# Tuning a minibinder against a MarR family regulator

The target was a MarR family winged helix-turn-helix transcriptional regulator.

Target sequence: MTDTDDAVRVGRMTGPLRRAVLRAVRVAADLPDLPEAQIEVLRALAAETPLASGDLAARLRLARPTTSNLVTTMQRQGLVEREHVGDDLRRVVIRPTPRALELLARYDRASRQVLADALGSLDADARRAVVAALPALEKLTAALVAMSSADAVERHSAS

Starting binder sequence: QEITEEMFEDILDEVEALILQDPETAFDKGAAYFERLKRELGGLDDEASESVRLSYQYYFSDFLNAFRDQAGSDAPFVEDYLRQ

In silico complex, binder last:
């Protein structure tokens, strides 16, 4: 009863919250207009680099041809580079460029400022409630990640 | 007439507002929007439209994944749509 209502409320909040932050960041006049797909490629590569194209596709949950085309576009823009591994010219990994990492850092700084301003606009009780909830939200996120990993294993096993 | 990142985000906002209450209607609305955008992009093959075509593929994948992940395991309308 109460848990079901809370699940609906959480589901309705997370997507709009993320997009509201992104829209506010884009309004900041000193940032280039990168498509979300490119930002997400850079986030994946910032978390782990280098990555093979297939690993990148899996992290983004995109088809491999889409990922390859996205990487090609970003390479032409100077945001990523392809690198051959050892003597195998067919084995290619992808790295972000220093310019791309600086660009992502600018996005992250703008996001932090937007969120700091929004938190500062809340009354003290609301702000404290949000901050106090953060450890529980981290646990919820970890639980969801674990469920997604288990589903992926079951799909590979069911072949 | 120009296809923008905001158009894709608006589609996802509308879908997410409805997906928990009425997932089949949410899917039908989203699919119709993406099919219209696909038609508008279908004749474009130049470098200027490349970024938008890739954004279409990214956001369409995100749209489908929302139903696979959140609408529950029993969403046959997604599989029926993909078969056509």
């Amino acid at each position: 009863m109460t848990d079901t209502d809370d699940a609906v409320r959480v589901g309705r909040m997370t997507g709009p919250l993320r997009r509201a932050v992104l829209r506010a960041v884009r309004v900041a006049a000193d940032l280039p207009d990168l498509p979300e797909a490119q930002i997400e490629v850079l986030r994946a590569l910032a978390a782990e680099t280098p990555l093979a194209s297939g690993d990148l596709a899996a992290r983004l949950r995109l088809a491999r041809p889409t990922t390859s085309n996205l990487v090609t576009t970003m390479q032409r823009q100077g945001l990523v580079e392809r690198e051959h591994v050892g003597d195998d010219l067919r084995r290619v990994v992808i790295r972000p460029t220093p310019r791309a990492l600086e660009l992502l850092a600018r996005y992250d700084r703008a996001s932090r400022q937007v969120l700091a301003d929004a938190l500062g606009s809340l009354d003290a009780d609301a702000r404290r409630a949000v901050v106090a909830a953060l450890p529980a939200l981290e646990k919820l996120t970890a639980a969801l990640v674990a469920m997604s990993s288990a589903d992926a294993v079951e799909r590979h096993s069911a072949s | 007439q120009e296809i923008t990142e905001e158009m894709f985000e608006d589609i996802l906002d509308e879908v997410e507002a409805l997906i928990l209450q009425d997932p089949e209607t949410a899917f039908d609305k989203g699919a119709a929007y993406f099919e219209r955008l696909k038609r508008e992009l279908g004749g474009l093959d130049d470098e200027a439209s490349e970024s938008v075509r890739l954004s279409y593929q990214y956001y369409f994948s995100d749209f489908l994944n929302a139903f696979r992940d959140q609408a529950g395991s029993d969403a046959p309308f997604v599989e029926d749509y993909l078969r056509q």

All structures and binding effects described here were computed, and none has been tested in an experiment.

## Contacts along binder helices 1 and 3

Trial 1 was L20Y+E50D. Binder Leu20, on helix 1, had rested against target Val8, while Glu50, on helix 3, had made a hydrogen bond to target Thr73 and a salt bridge to target Arg76. With these mutations, the binder was predicted to attach less firmly than the starting design, which remained the incumbent. Tyr20 reached target Val8 and Arg12, but Asp50 only grazed target Arg76, and binder Gln57 lost its hydrogen bond to target Thr66. Aspartate has glutamate's charge but is one carbon shorter, so lost reach was a plausible cause.

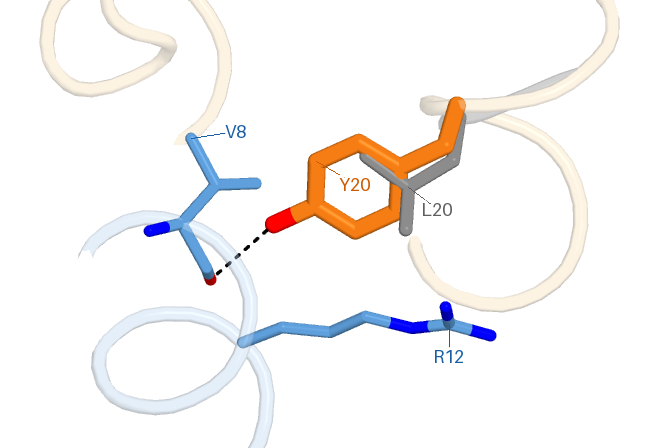
L20Y beside target Val8 and Arg12, with the old binder laid onto the new pose, the old side chain in gray, the new one in orange and target residues in blue. These views use one predicted model apiece and draw its polar contacts as dashes; the text goes by what most predictions agree on, which may be fewer bonds.

Trial 2 was L12I+Y58T+Y59Q. Leu12 had packed against target Arg19, Tyr58 had lain on target Glu36, Ala37 and Leu62, and Tyr59 had hydrogen-bonded to that same glutamate. Relative to the incumbent, predicted binding was severely impaired. No reliable complex emerged. Threonine probably could not cover the surface that Tyr58 had, though its effect was not isolated.

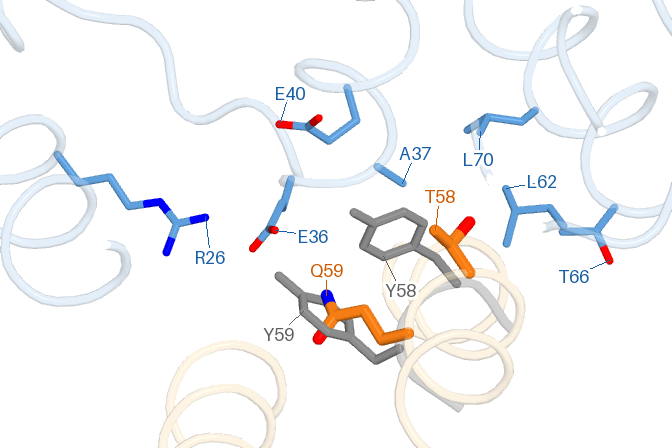
Y58T+Y59Q laid onto the earlier pose, near target Glu36, Ala37 and Leu62.

Trial 3 was I19L+L20V+S51D+N65D. Ile19 had lacked a steady partner, Leu20 had touched target Val8, Ser51 had brushed target Pro35, and Asn65 had leaned on target Arg61 and hydrogen-bonded to its backbone. This variant's modeled binding was far weaker than the incumbent's. Its placement was too uncertain to trace the loss to any one mutation.

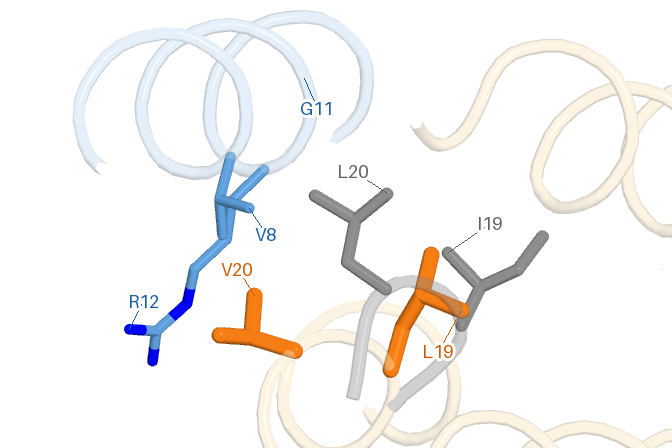
I19L+L20V with target Val8, Gly11 and Arg12.

Trial 4, A17D+K29R+A71L, changed three residues that had made no lasting contact with the target. Predicted recognition of the target was about the same, and the mutations were not kept. Asp17 only skimmed target Arg12 and the other two still had no partner, which fit the outcome.

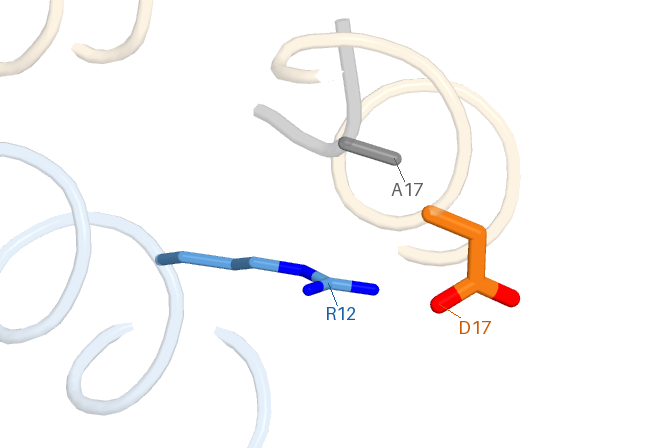
A17D beside target Arg12.

Trial 5 was Q21W+E50S. Gln21 had grazed target Arg12, and Glu50 had held target Thr73 and Arg76. The prediction classed this mutant as strongly affinity-reducing, and gave no dependable pose. Serine is short and uncharged, so it likely gave up the salt bridge, although the bulky tryptophan may also have interfered.

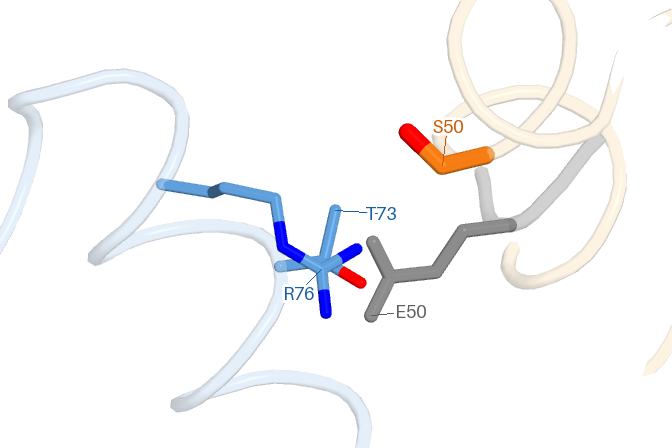
E50S with target Thr73 and Arg76.

## Around target Thr66 and the arginines

Trial 6 was L20M+Q57H+Y59N+N65Q. Leu20 had contacted target Val8, while Gln57, Tyr59 and Asn65 had hydrogen-bonded to target Thr66, Glu36 and the Arg61 backbone, respectively. Carrying all four mutations, the binder was expected to attach much less firmly. It could not be placed with confidence, perhaps because several polar contacts were disturbed at once.

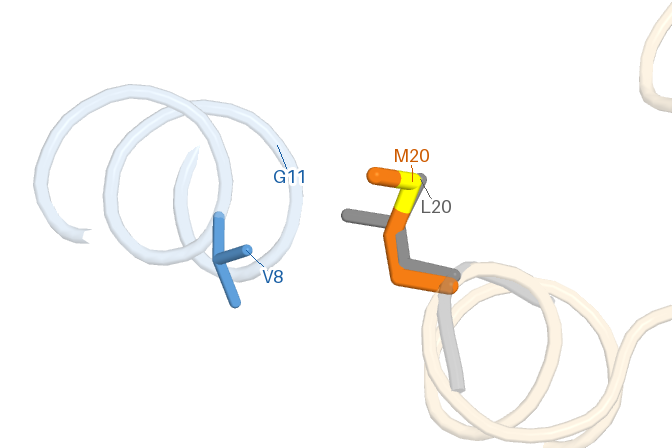
L20M laid onto the earlier pose, near target Val8 and Gly11.

Trial 7 was E6D+N65D. Glu6 had made no steady contact, and Asn65 had engaged target Arg61. Against the incumbent, computed binding was greatly impaired. No trustworthy pose resulted, and the earlier contacts did not explain so large a loss from such modest changes.

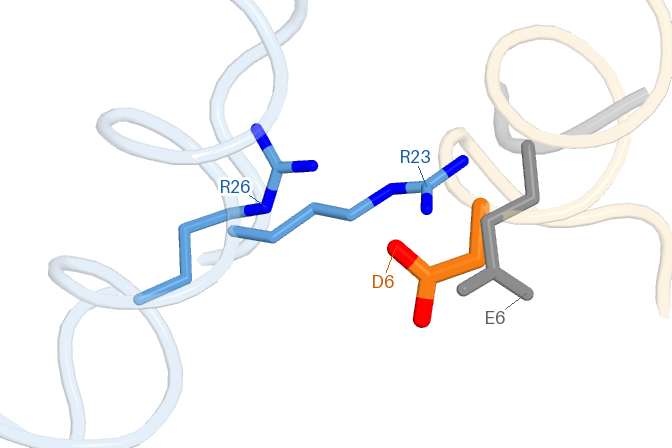
E6D with target Arg23 and Arg26.

Trial 8 was L12E+D13Y+D69R. Leu12 had lain against target Arg19, Asp13 had formed salt bridges with target Arg19 and Arg23, and Asp69 had paired with target Arg61. This variant's predicted binding was far weaker than the incumbent's, with no well-defined complex. The likely problem was that two acids facing arginines were removed, and one was replaced by a repelling positive charge.

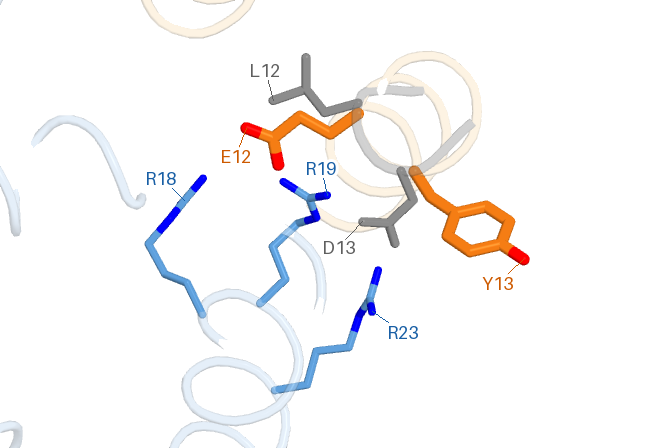
L12E+D13Y laid onto the earlier pose, near target Arg18, Arg19 and Arg23.

Trial 9 was Q57E+A66I. Gln57 had packed against target Thr66 and hydrogen-bonded to it, whereas binder Ala66 had no regular partner. Modeled recognition of the target was better, and this variant became the incumbent. Glu57 kept both contacts, and binder Ile66 gained none. A carboxylate may accept a stronger hydrogen bond and suit an arginine-rich target, but the contacts did not show which mutation helped.

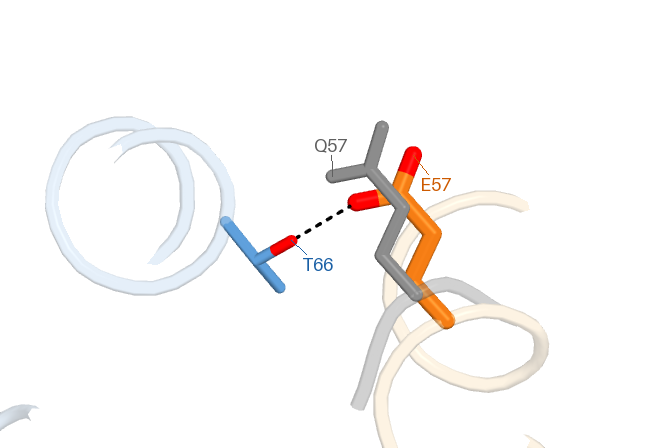
Q57E beside target Thr66.

Trial 10 was A17D+L20M+D62R+N65D. In the incumbent, Ala17 had brushed target Arg12, Leu20 had touched target Val8, and Asn65 had rested on target Arg61. Binder Asp62 had made a salt bridge with target Arg18 but sat near the like charge of target Glu36. The mutant was predicted to be affinity-enhancing, and all four mutations were carried forward.

Binder Arg62 now hydrogen-bonded to the backbone of target Leu60 and Arg61, and binder Asp65 formed a salt bridge with that arginine. Met20 stayed on target Val8, and Asp17 had no steady contact. Elsewhere, binder Glu47 gained a salt bridge to target Arg76. A better grip on the target loop and relief of repulsion probably contributed. N65D had also appeared in two heavy losses, so its value may depend on the accompanying mutations.

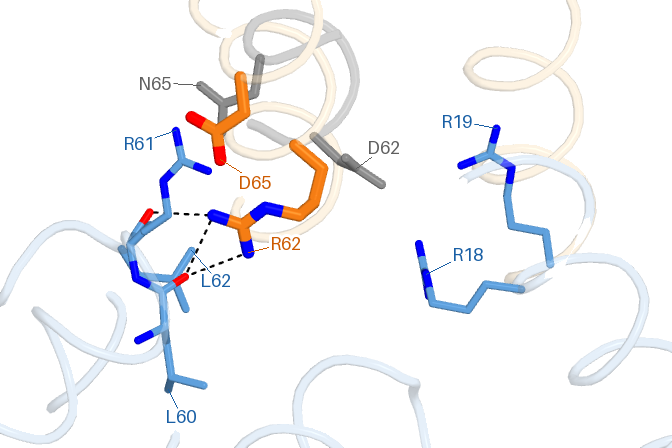
D62R+N65D with target Arg18, Leu60, Arg61 and Leu62.

## Target Glu36 and its surroundings

Trial 11 was E50G+Y58F. Glu50 had bonded to target Thr73 and Arg76, and Tyr58 had covered target Glu36, Ala37, Glu40 and Leu62. With this pair, the binder was predicted to attach less firmly than the incumbent. Phe58 kept the same packing partners, whereas Gly50 made no steady contact and binder Glu47 also let go of target Arg76. That pointed to E50G, especially since glycine tends to destabilize helices.

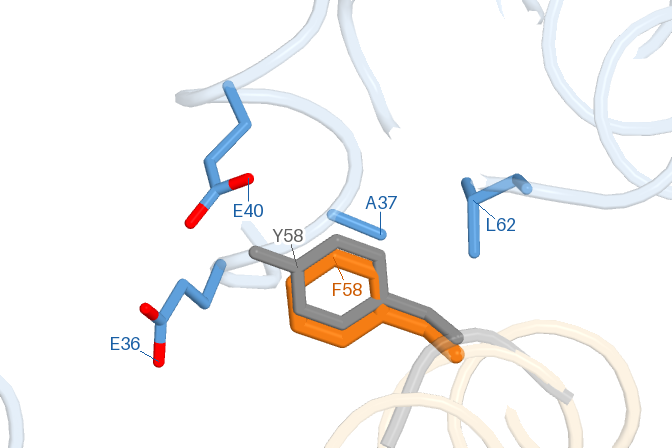
Y58F among target Glu36, Ala37, Glu40 and Leu62.

Trial 12 was Y59K+R62W. Tyr59 had by now only grazed target Glu36, while Arg62 had held the backbone of target Leu60 and Arg61. Compared with the incumbent, modeled binding was badly impaired, and the pose was uncertain. Tryptophan probably could not reproduce arginine's hydrogen bonds to the loop, though the lysine may have shared the blame.

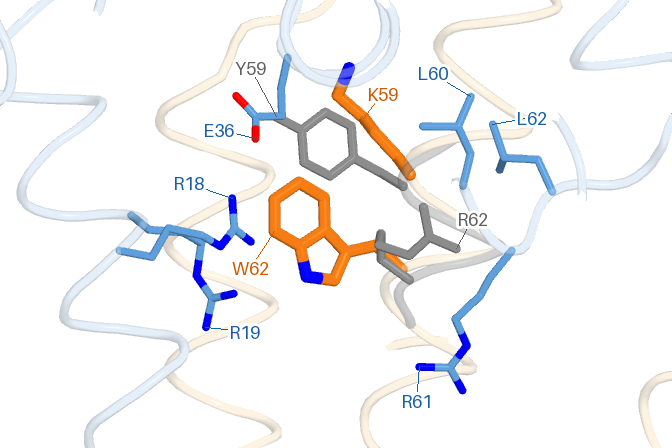
Y59K+R62W laid onto the earlier pose, near target Glu36, Leu60 and Arg61.

Trial 13 was E9D+E16A+Y59Q. Glu9 had lain on target Arg19 and made salt bridges with target Arg23 and Arg26, Glu16 had paired with target Arg19, and Tyr59 had lightly touched target Glu36. This variant's computed binding was roughly on par with that of the incumbent, which was retained. Asp9 and Ala16 lost the salt bridges, while Gln59 gained a hydrogen bond to target Glu36. That bond may have compensated, or the remaining helix 1 acids may have sufficed.

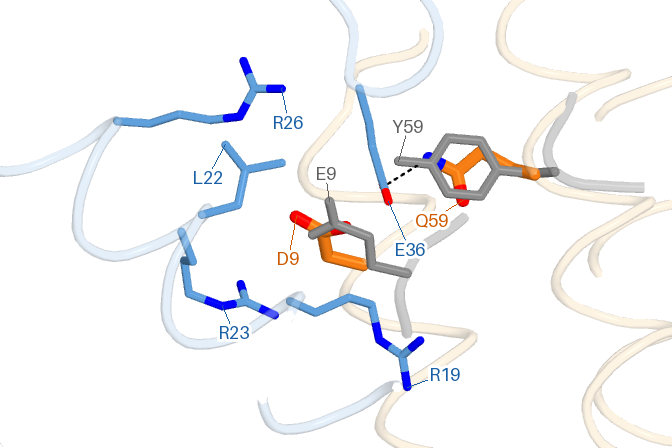
E9D+Y59Q with target Arg19, Arg23, Arg26 and Glu36.

Trial 14 was E9Q+L12Q+D65W. Glu9 had paired with target Arg23 and Arg26, Leu12 had packed against target Arg19, and Asp65 had paired with target Arg61. Predicted recognition of the target was much poorer. Both glutamines made only glancing contacts, Trp65 lay on target Arg61 without a salt bridge, and binder Arg62 lost its hydrogen bonds to the loop. Loosening both helices together likely accounted for the size of the drop.

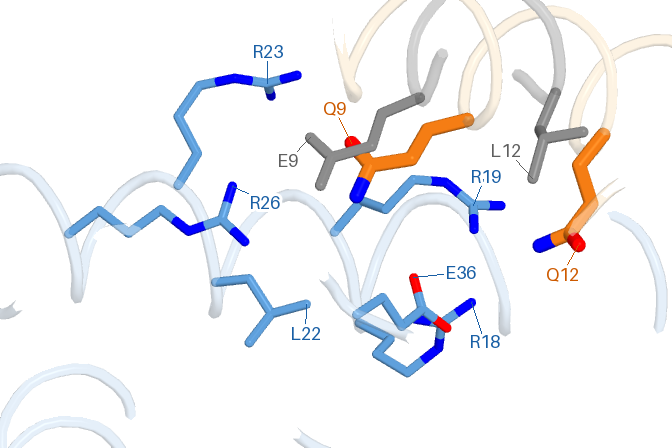
E9Q+L12Q with target Arg18, Arg19, Arg23 and Arg26.

## The periphery and the helix 3 packing face

Trial 15, Y33R+D46E+A71L, altered one residue on binder helix 2 and two on helix 3, none in steady contact with the target. The prediction classed the mutant as affinity-enhancing, and it became the incumbent. The new side chains made no steady contacts either, and binder Glu47 lost its salt bridge to target Arg76, so the interface did not explain the gain. An effect on the binder's own fold was possible. A71L had also been part of the neutral trial 4.

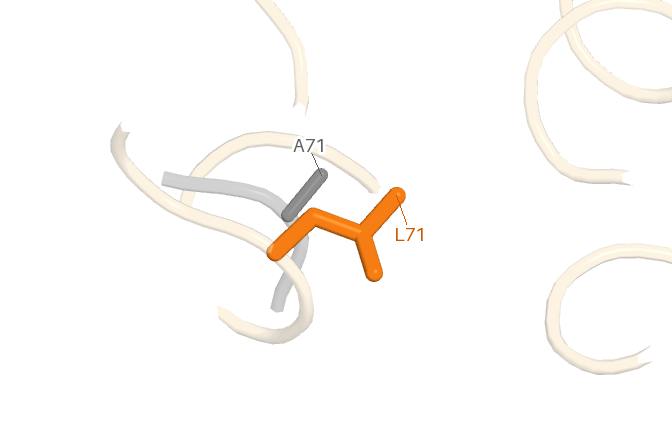
A71L, with no target residue close enough to be drawn.

Trial 16 was L54F+Y58Q. Leu54 had nestled against target Asn69 and Leu70, and Tyr58 against target Glu36, Ala37, Glu40 and Leu62. Carrying both mutations, the binder was expected to attach far less firmly, and no credible pose was found. Phenylalanine may have crowded its site while glutamine gave up the ring's broad packing surface.

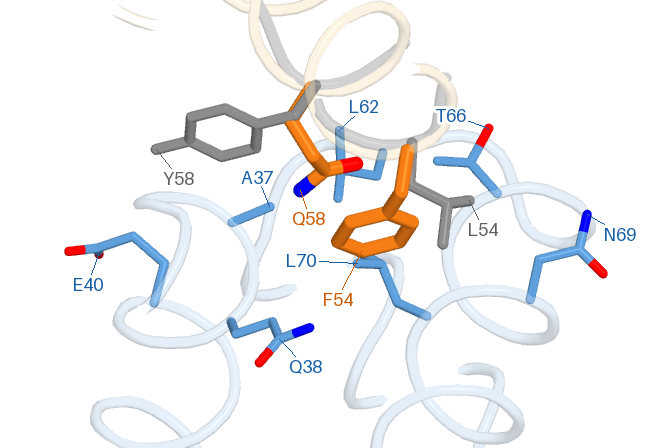
L54F+Y58Q laid onto the earlier pose, near target Ala37, Glu40, Leu62, Asn69 and Leu70.

## What the target's surface favors

The best design came from trial 15 and carried A17D+L20M+Y33R+D46E+Q57E+D62R+N65D+A66I+A71L. Its predicted binding was far better than the starting design's, and its interface was modeled with confidence.

Final binder sequence: QEITEEMFEDILDEVEDLIMQDPETAFDKGAARFERLKRELGGLDEEASESVRLSYEYYFSRFLDIFRDQLGSDAPFVEDYLRQ

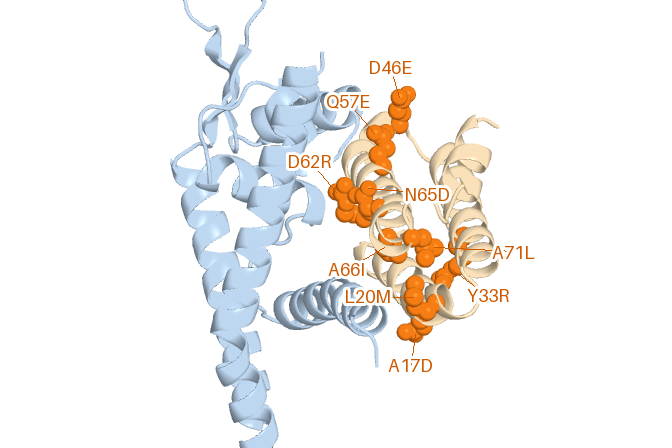
The whole final complex, with the target in pale blue, the binder in pale orange and side chains that differ from the start as orange spheres.

Every trial combined mutations, so preferences at single positions remain inferences. On binder helix 1, the predictions favored an acidic face (Glu5, Glu6, Glu9, Asp10, Asp13 and Glu16) opposite target Arg19, Arg23 and Arg26. Leu12 and a leucine or methionine at position 20 supplied nonpolar packing.

On binder helix 3, they favored the reach of Glu50 toward target Thr73 and Arg76, an aliphatic Leu54, a hydrogen-bonding Glu57 at target Thr66, and an aromatic ring at position 58. At the target's Leu60 and Arg61 loop, the preferred binder arrangement was Arg62 donating hydrogen bonds to the backbone, with Asp65 and Asp69 pairing with the arginine.

The predictions argued against shortening binder residue 50, removing the ring at 58, making 12 polar, placing tryptophan at 62 or 65, or stripping salt bridges from both helices at once.